The target was a class I SAM-dependent methyltransferase from Brevibacillus borstelensis.

Target sequence: SKGCTSETKLGTFFAFPYFGGMFDFVVTSFALHHLTDDQKTLALAECKRVLKPGGRLVIADSMFADEEHRALHIRALLQAGRKEAVAEIEDEYYADRSKLVQNLQELGFRVQARQLTTYVHLIEAKLM

Starting minibinder sequence: MSYRLIRRISVSVKNGKKVDVYEFRDEDGKKVLLVAPAGVPDELLEEFRKSPFVEEFFLRLAQ

This is the structural model for those sequences.
């Protein structure tokens, strides 16, 4: 018999190899910033698909609160001569938290969010 | 109280990066799916199993 397996599958963050409604909790950490905004939308829908009714999604990732905060942060870094930091932000798909929260609400989640560090935000969403 | 690891699946994302998907189950049959970067140290995964929603896990993974 086998208790734990490890395998590699061809697939994506928005096509998990699971049936719908299987999980009480989905936790995604530092994976969404690899995805474009459109891909993030698909990934959130996939998280919803595999969650049970009443289940919870927890997201911890690199984000900005909204576009205004992103723009102000980039401006401050440029003024401090931090060009490499700006290049990293522009090269990564740091999430717009306000857009993620809106998308989750449209999918039917009740959402709470807070900032943990300069770049790390935590979103907790319950599927209603 | 702790979650048992049932399955680990590695999924490729763009630009050669990989994401690991972990299936966990607790003693009551509750199931947790964790999506994280590839290469999370075993020690950190063990801490997740014991306390999956602790902010320290996320802060350490961010480094």
């Amino acid at each position: 018999s086998k208790g734990c397996t490890s395998e590699t599958k061809l697939g994506t963050f928005f096509a998990f190899p699971y049936f719908g409604g299987m999980f009480d909790f989905v936790v995604t950490s530092f994976a969404l910033h690899h995805l474009t905004d459109d891909q993030k939308t698909l990934a959130l829908a996939e998280c919803k698909r595999v969650l049970k009714p009443g289940g919870r999604l927890v997201i911890a990732d690199s984000m900005f609160a909204d576009e205004e905060h992103r723009a102000l942060h980039i401006r401050a870094l440029l003024q401090a001569g931090r060009k490499e930091a700006v290049a990293e932000i522009e090269d990564e798909y740091y999430a717009d938290r306000s857009k993620l929260v809106q998308n989750l609400q449209e999918l039917g989640f009740r959402v709470q969010a807070r900032q943990l560090t300069t770049y790390v935000h935590l979103i907790e969403a319950k599927l209603m | 109280m702790s979650y048992r690891l049932i399955r680990r699946i590695s999924v490729s994302v763009k630009n050669g990066k990989k994401v690991d998907v972990y299936e966990f189950r607790d003693e009551d049959g509750k199931k947790v799916l964790l999506v994280a970067p590839a290469g999370v140290p075993d020690e950190l995964l063990e801490e997740f199993r014991k306390s999956p929603f602790v902010e320290e896990f996320f802060l350490r993974l961010a480094q």

Everything said here about structures and binding comes from computational prediction, not measurement.

The first mutant of the binder, S12E+F53I, was predicted to bind about as well as the starting design, which remained the current lead. Strand 1 position 12 only grazed target G11 with either side chain. In a binder loop, isoleucine kept F53's contacts with target F25 and V58, suggesting that an aromatic ring was not essential there.

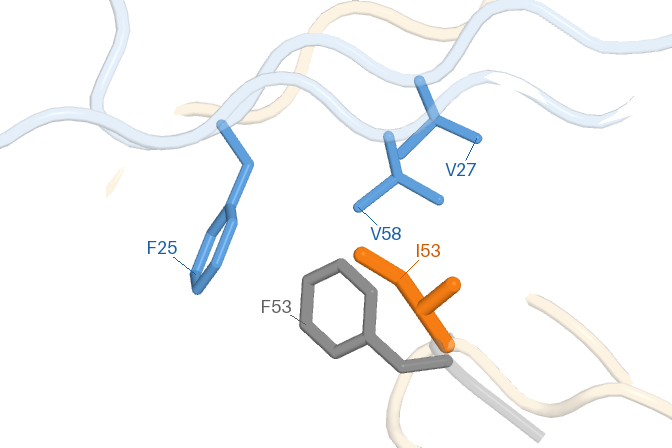
F53I near target F25, V27 and V58, with the old side chain gray, the new one orange and target residues blue. Only one of the repeated predictions is pictured each time, with dashes for its possible hydrogen bonds; the description keeps to bonds found in a majority of the models.

L33V+A62D was computed to be neutral and was not kept. On strand 3, the shorter valine lost target F16 and Y18 but preserved the backbone hydrogen bonds to target F25 and V27. On helix 2, D62 stayed against target F30 and also reached V120.

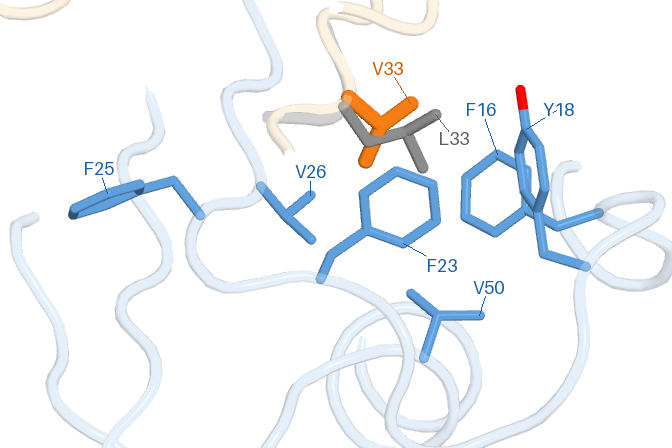
L33V with target F16, Y18, F23 and V26.

E23L+L34V was predicted to bind worse than the current lead. Strand 2 residue E23 had hydrogen-bonded to target Y18, which leucine could not do, and L23 touched only target F23. V34 still met target V27, though with a smaller side chain. Either change could have been responsible.

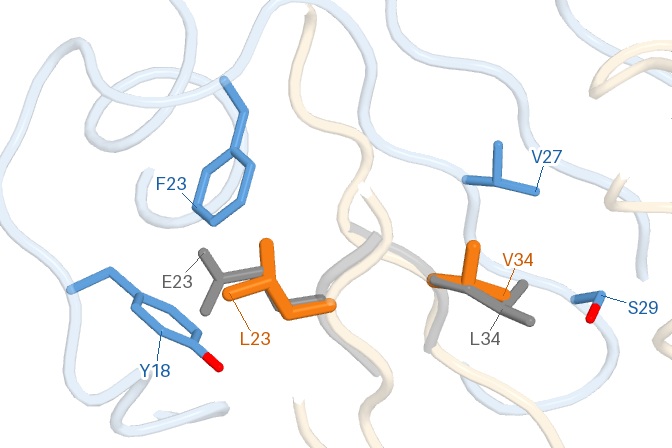
E23L+L34V with target Y18, F23 and V27.

The prediction for I6L+V32N was unfavorable. Strand 1 position 6 had little contact before or after. On strand 3, N32 still lay against target F25, but a polar amide probably suited that ring less well than valine had.

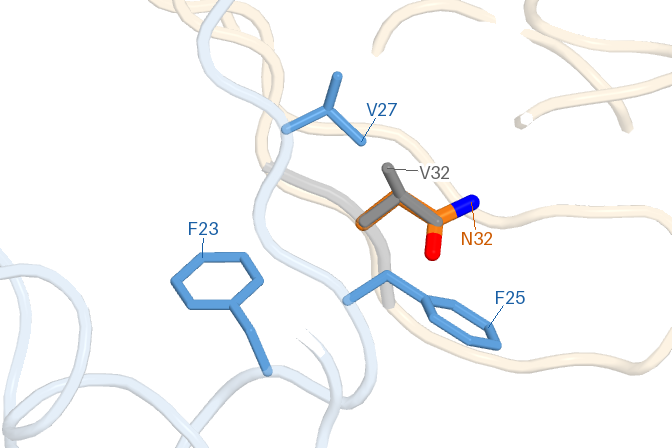
V32N with target F23, F25 and V27.

V11N+L61W was predicted to be harmless, without displacing the current lead. On strand 1, N11 traded contact with target G11 for L10 and added hydrogen bonds to target T12. On helix 2, the larger W61 kept target F30 and reached S29. Binder V13 and F58 lost contacts with target H34 and S29, respectively, perhaps offsetting the gains.

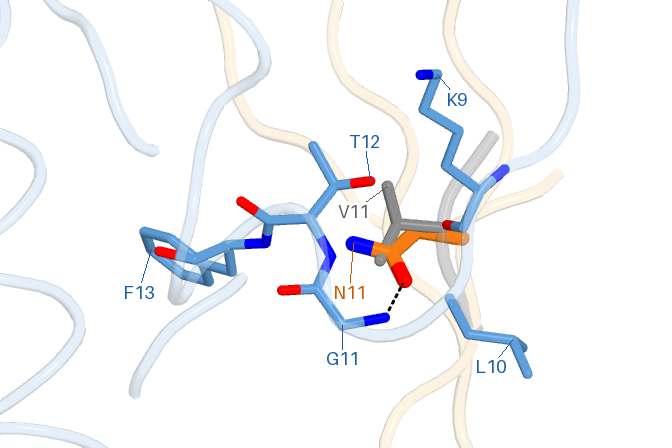
V11N with target L10, G11 and T12.

L33T+V35I also left predicted binding about the same and was set aside. Like valine, T33 lost target F16 and Y18 while keeping its backbone pairing. Further along strand 3, I35 added target F14 to its contacts with F13, F16 and T28. Binder E23 lost its hydrogen bond to target Y18, so that bond did not appear indispensable.

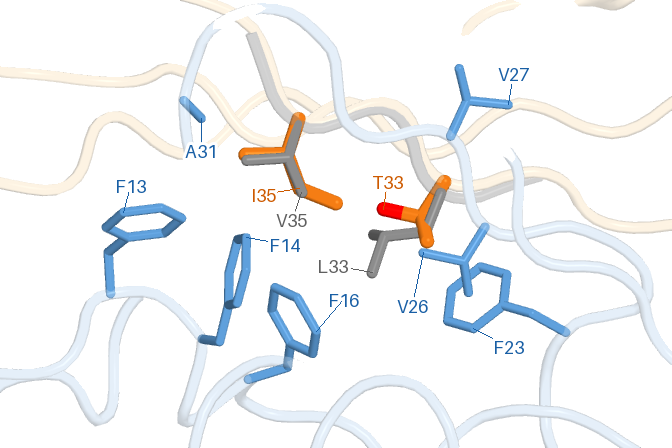
L33T+V35I with target F13, F14, F16, F23 and V26.

S10A+V13L was predicted to bind better and became the current lead. Both mutations lay on strand 1, where position 10 stayed at the fringe of the interface. V13 had rested against target H34, and the longer leucine also reached target T12 and F13. Binder N15 gained a hydrogen bond to the backbone of target H34, while binder V11 switched from target T12 to F13. Fuller hydrophobic contact was a plausible cause, although V13L was not tested alone.

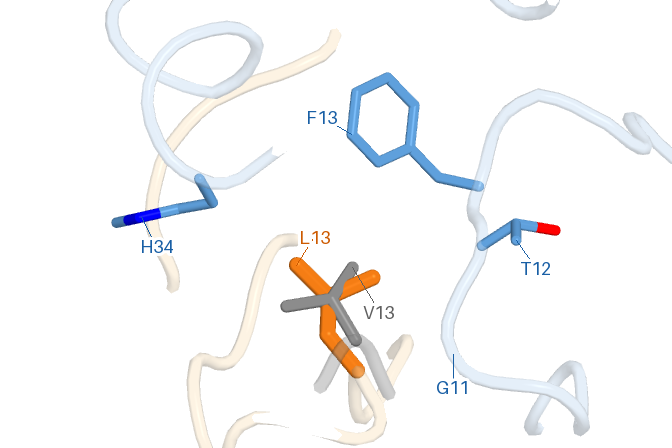
V13L with target T12, F13 and H34.

K31R+L34A, on strand 3 of this new lead, was computed to be unfavorable. R31 reproduced the lysine's contacts with target F23, D24 and F25. A34, however, hardly reached target V27. Binder F48 also lost V27, and binder V35 lost a hydrogen bond to target S29. Both mutants that shortened L34 fared worse, hinting that its bulk helped cover V27.

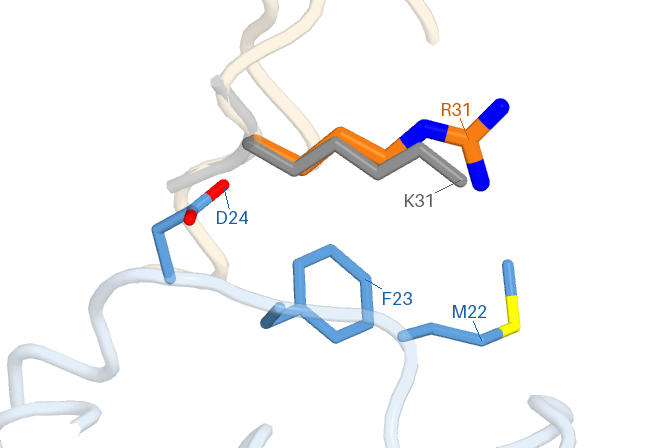
K31R with target M22, F23 and D24.

A10V+L33V was predicted to be harmful. V10 only brushed target E7, T8 and K9, while V33 again gave up target F16 and Y18. Since shorter residues at 33 had been tolerated earlier, the cost may have come from V10 or from the changed background. The contacts did not settle this.

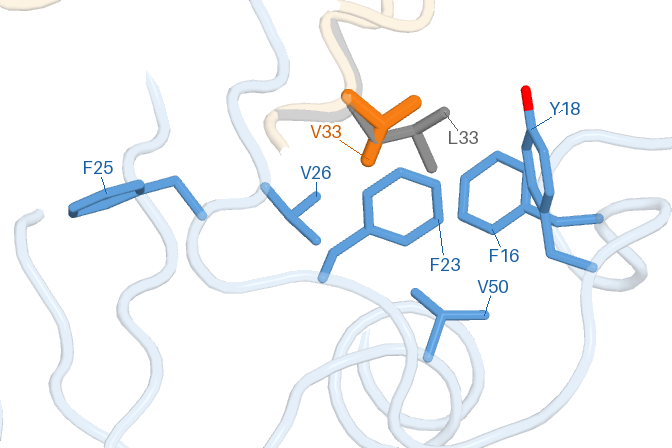
L33V with target F16, Y18, F23 and V26.

Predicted binding was worse for K30N+L61F. On strand 3, N30 still touched target D24 but lacked the positive charge that could complement it. F61 met target S29 and F30, as the tolerated tryptophan had. The missing charge was therefore one possible cause, as was binder V35's lost hydrogen bond to target S29.

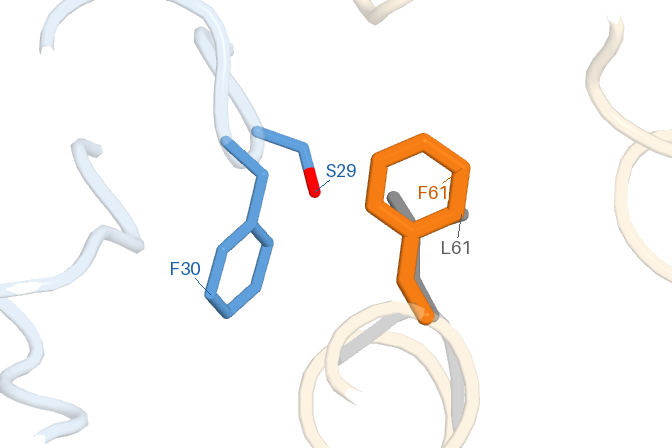
L61F with target S29 and F30.

L5I+I6T made little predicted difference, and the current lead stood. Early in strand 1, I5 skimmed target G3 and C4, where leucine had made no steady contact, and T6 gained a backbone hydrogen bond to target T5. These peripheral side chains seemed to matter little.

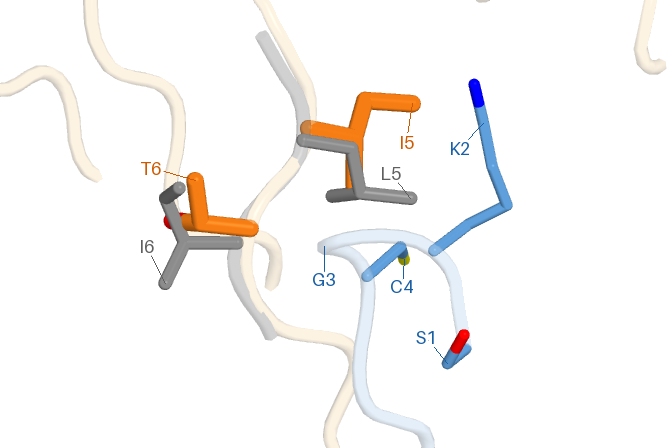
L5I+I6T with target G3 and C4.

I9Q+V35S was computed to be unfavorable. On strand 1, Q9 kept target P17 but lost Y18. S35 retained its backbone bonds and added a hydrogen bond to target T28, yet lost contact with target F13 and F16. One polar bond probably could not replace hydrophobic contact with these aromatic rings, a reading consistent with isoleucine being tolerated at 35.

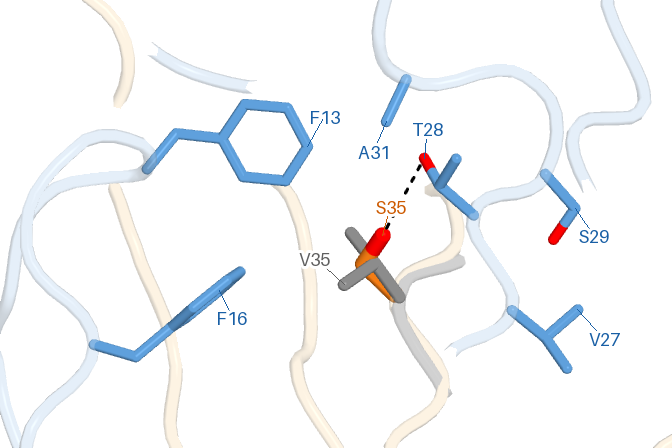
V35S with target F13, F16, T28 and S29.

R8D+E55T was predicted to bind worse, and the binder shifted on the target. Strand 1 position 8 lost its backbone hydrogen bond to target T5. On helix 2, T55 touched target L116 but could not form E55's salt bridge to target R114. The shift also brought binder R4 near the like-charged target K9, so poorer charge matching may have contributed.

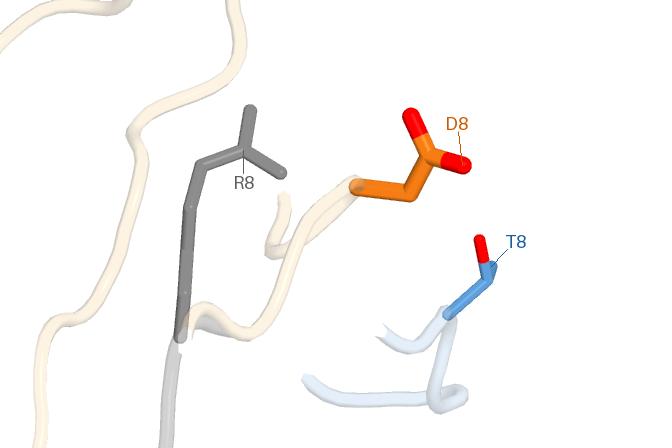
R8D near target T8, with the old binder superimposed on the new pose.

F53Y+F58Y was predicted to be harmful. Y53 kept target F25 but lost V27 and V58. On helix 2, Y58 retained the phenylalanine's contacts with target V27, S29, V58, A60 and L122. Each mutation added a hydroxyl beside a largely hydrophobic surface, where shedding water was probably costly.

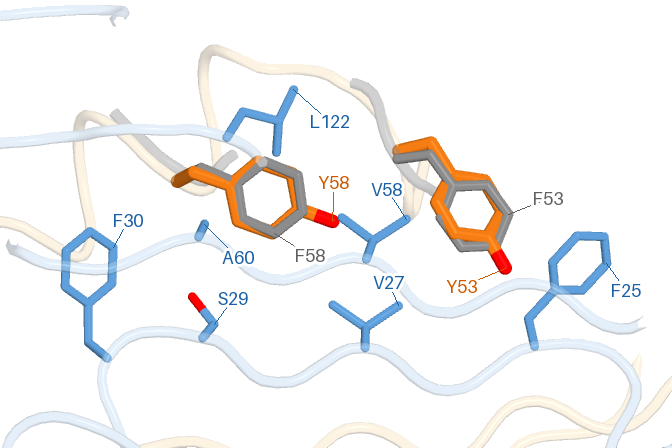
F53Y+F58Y with target F25, V27, V58, A60 and L122.

K14P+E47L was computed to be favorable and became the current lead. Binder loop residue K14 had made no steady contact, whereas proline nestled against target F14, L35 and Q39 and may also have stiffened the loop. Helix 1 position 47 had no lasting target contact with either residue. The new contacts pointed to P14, but a contribution from L47 could not be excluded.

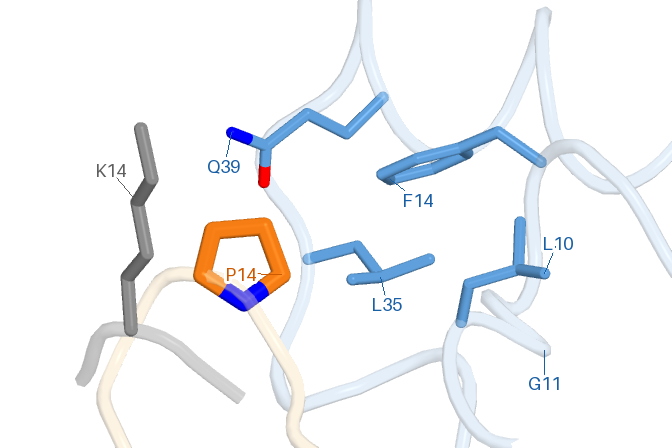
K14P with target F14, L35 and Q39.

L13Y+F57I was predicted to bind far worse than that lead. Y13 kept target F13 and H34, added A31 and L35, and hydrogen-bonded to the backbone of A31. Meanwhile, binder P14 lost target Q39, and binder V35 lost its hydrogen bond to target S29. On helix 2, I57 gave up F57's faint contact with target S29. The bulky tyrosine may have displaced its neighbors, or removing F57 may have unsettled the binder's fold.

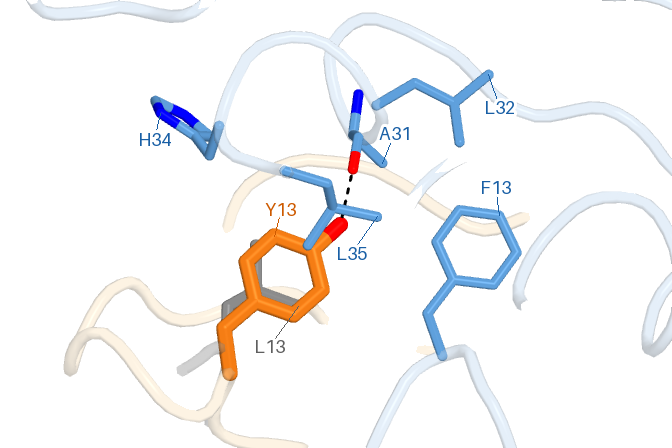
L13Y with target F13, A31, H34 and L35.

The best design overall carried S10A+V13L+K14P+E47L. It was predicted to bind better than the starting design, with a confidently modelled interface.

Final sequence: MSYRLIRRIAVSLPNGKKVDVYEFRDEDGKKVLLVAPAGVPDELLELFRKSPFVEEFFLRLAQ

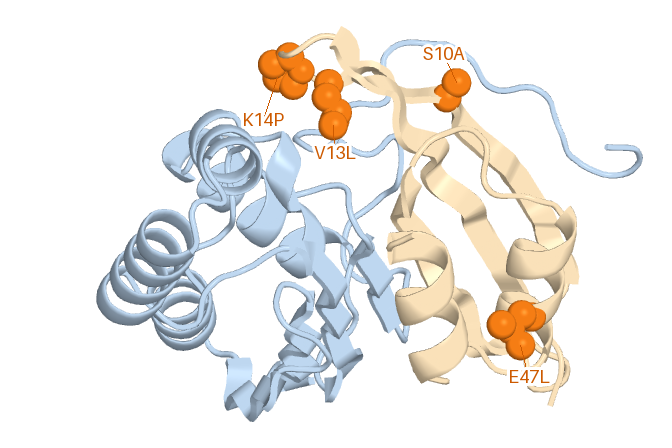
The final complex, with the target pale blue, the binder pale orange and side chains that differ from the start as orange spheres.

For this target, the predictions favored a binder whose strand 3 paired through the backbone of positions 31, 33 and 35 with target D24, F25, V27 and S29. Around that pairing they favored hydrophobic side chains: valine at 32 against target F25, leucine at 34 against target V27, valine or isoleucine at 35 against target F13 and F16, and isoleucine at 9 against target P17 and Y18. Phenylalanine or isoleucine at 53 and phenylalanine at 58 covered the patch around target V58. Leucine at 13 and proline at 14 extended the interface over target F13, F14, H34 and L35.

The best design also kept polar partners, with E23 at target Y18, K30 near target D24 and E55 paired with target R114. The predictions argued against removing those charges, shrinking 34, making 9, 32 or 35 polar, or placing tyrosine at 13, 53 or 58. Because every mutant carried paired mutations, each of these preferences remained an inference.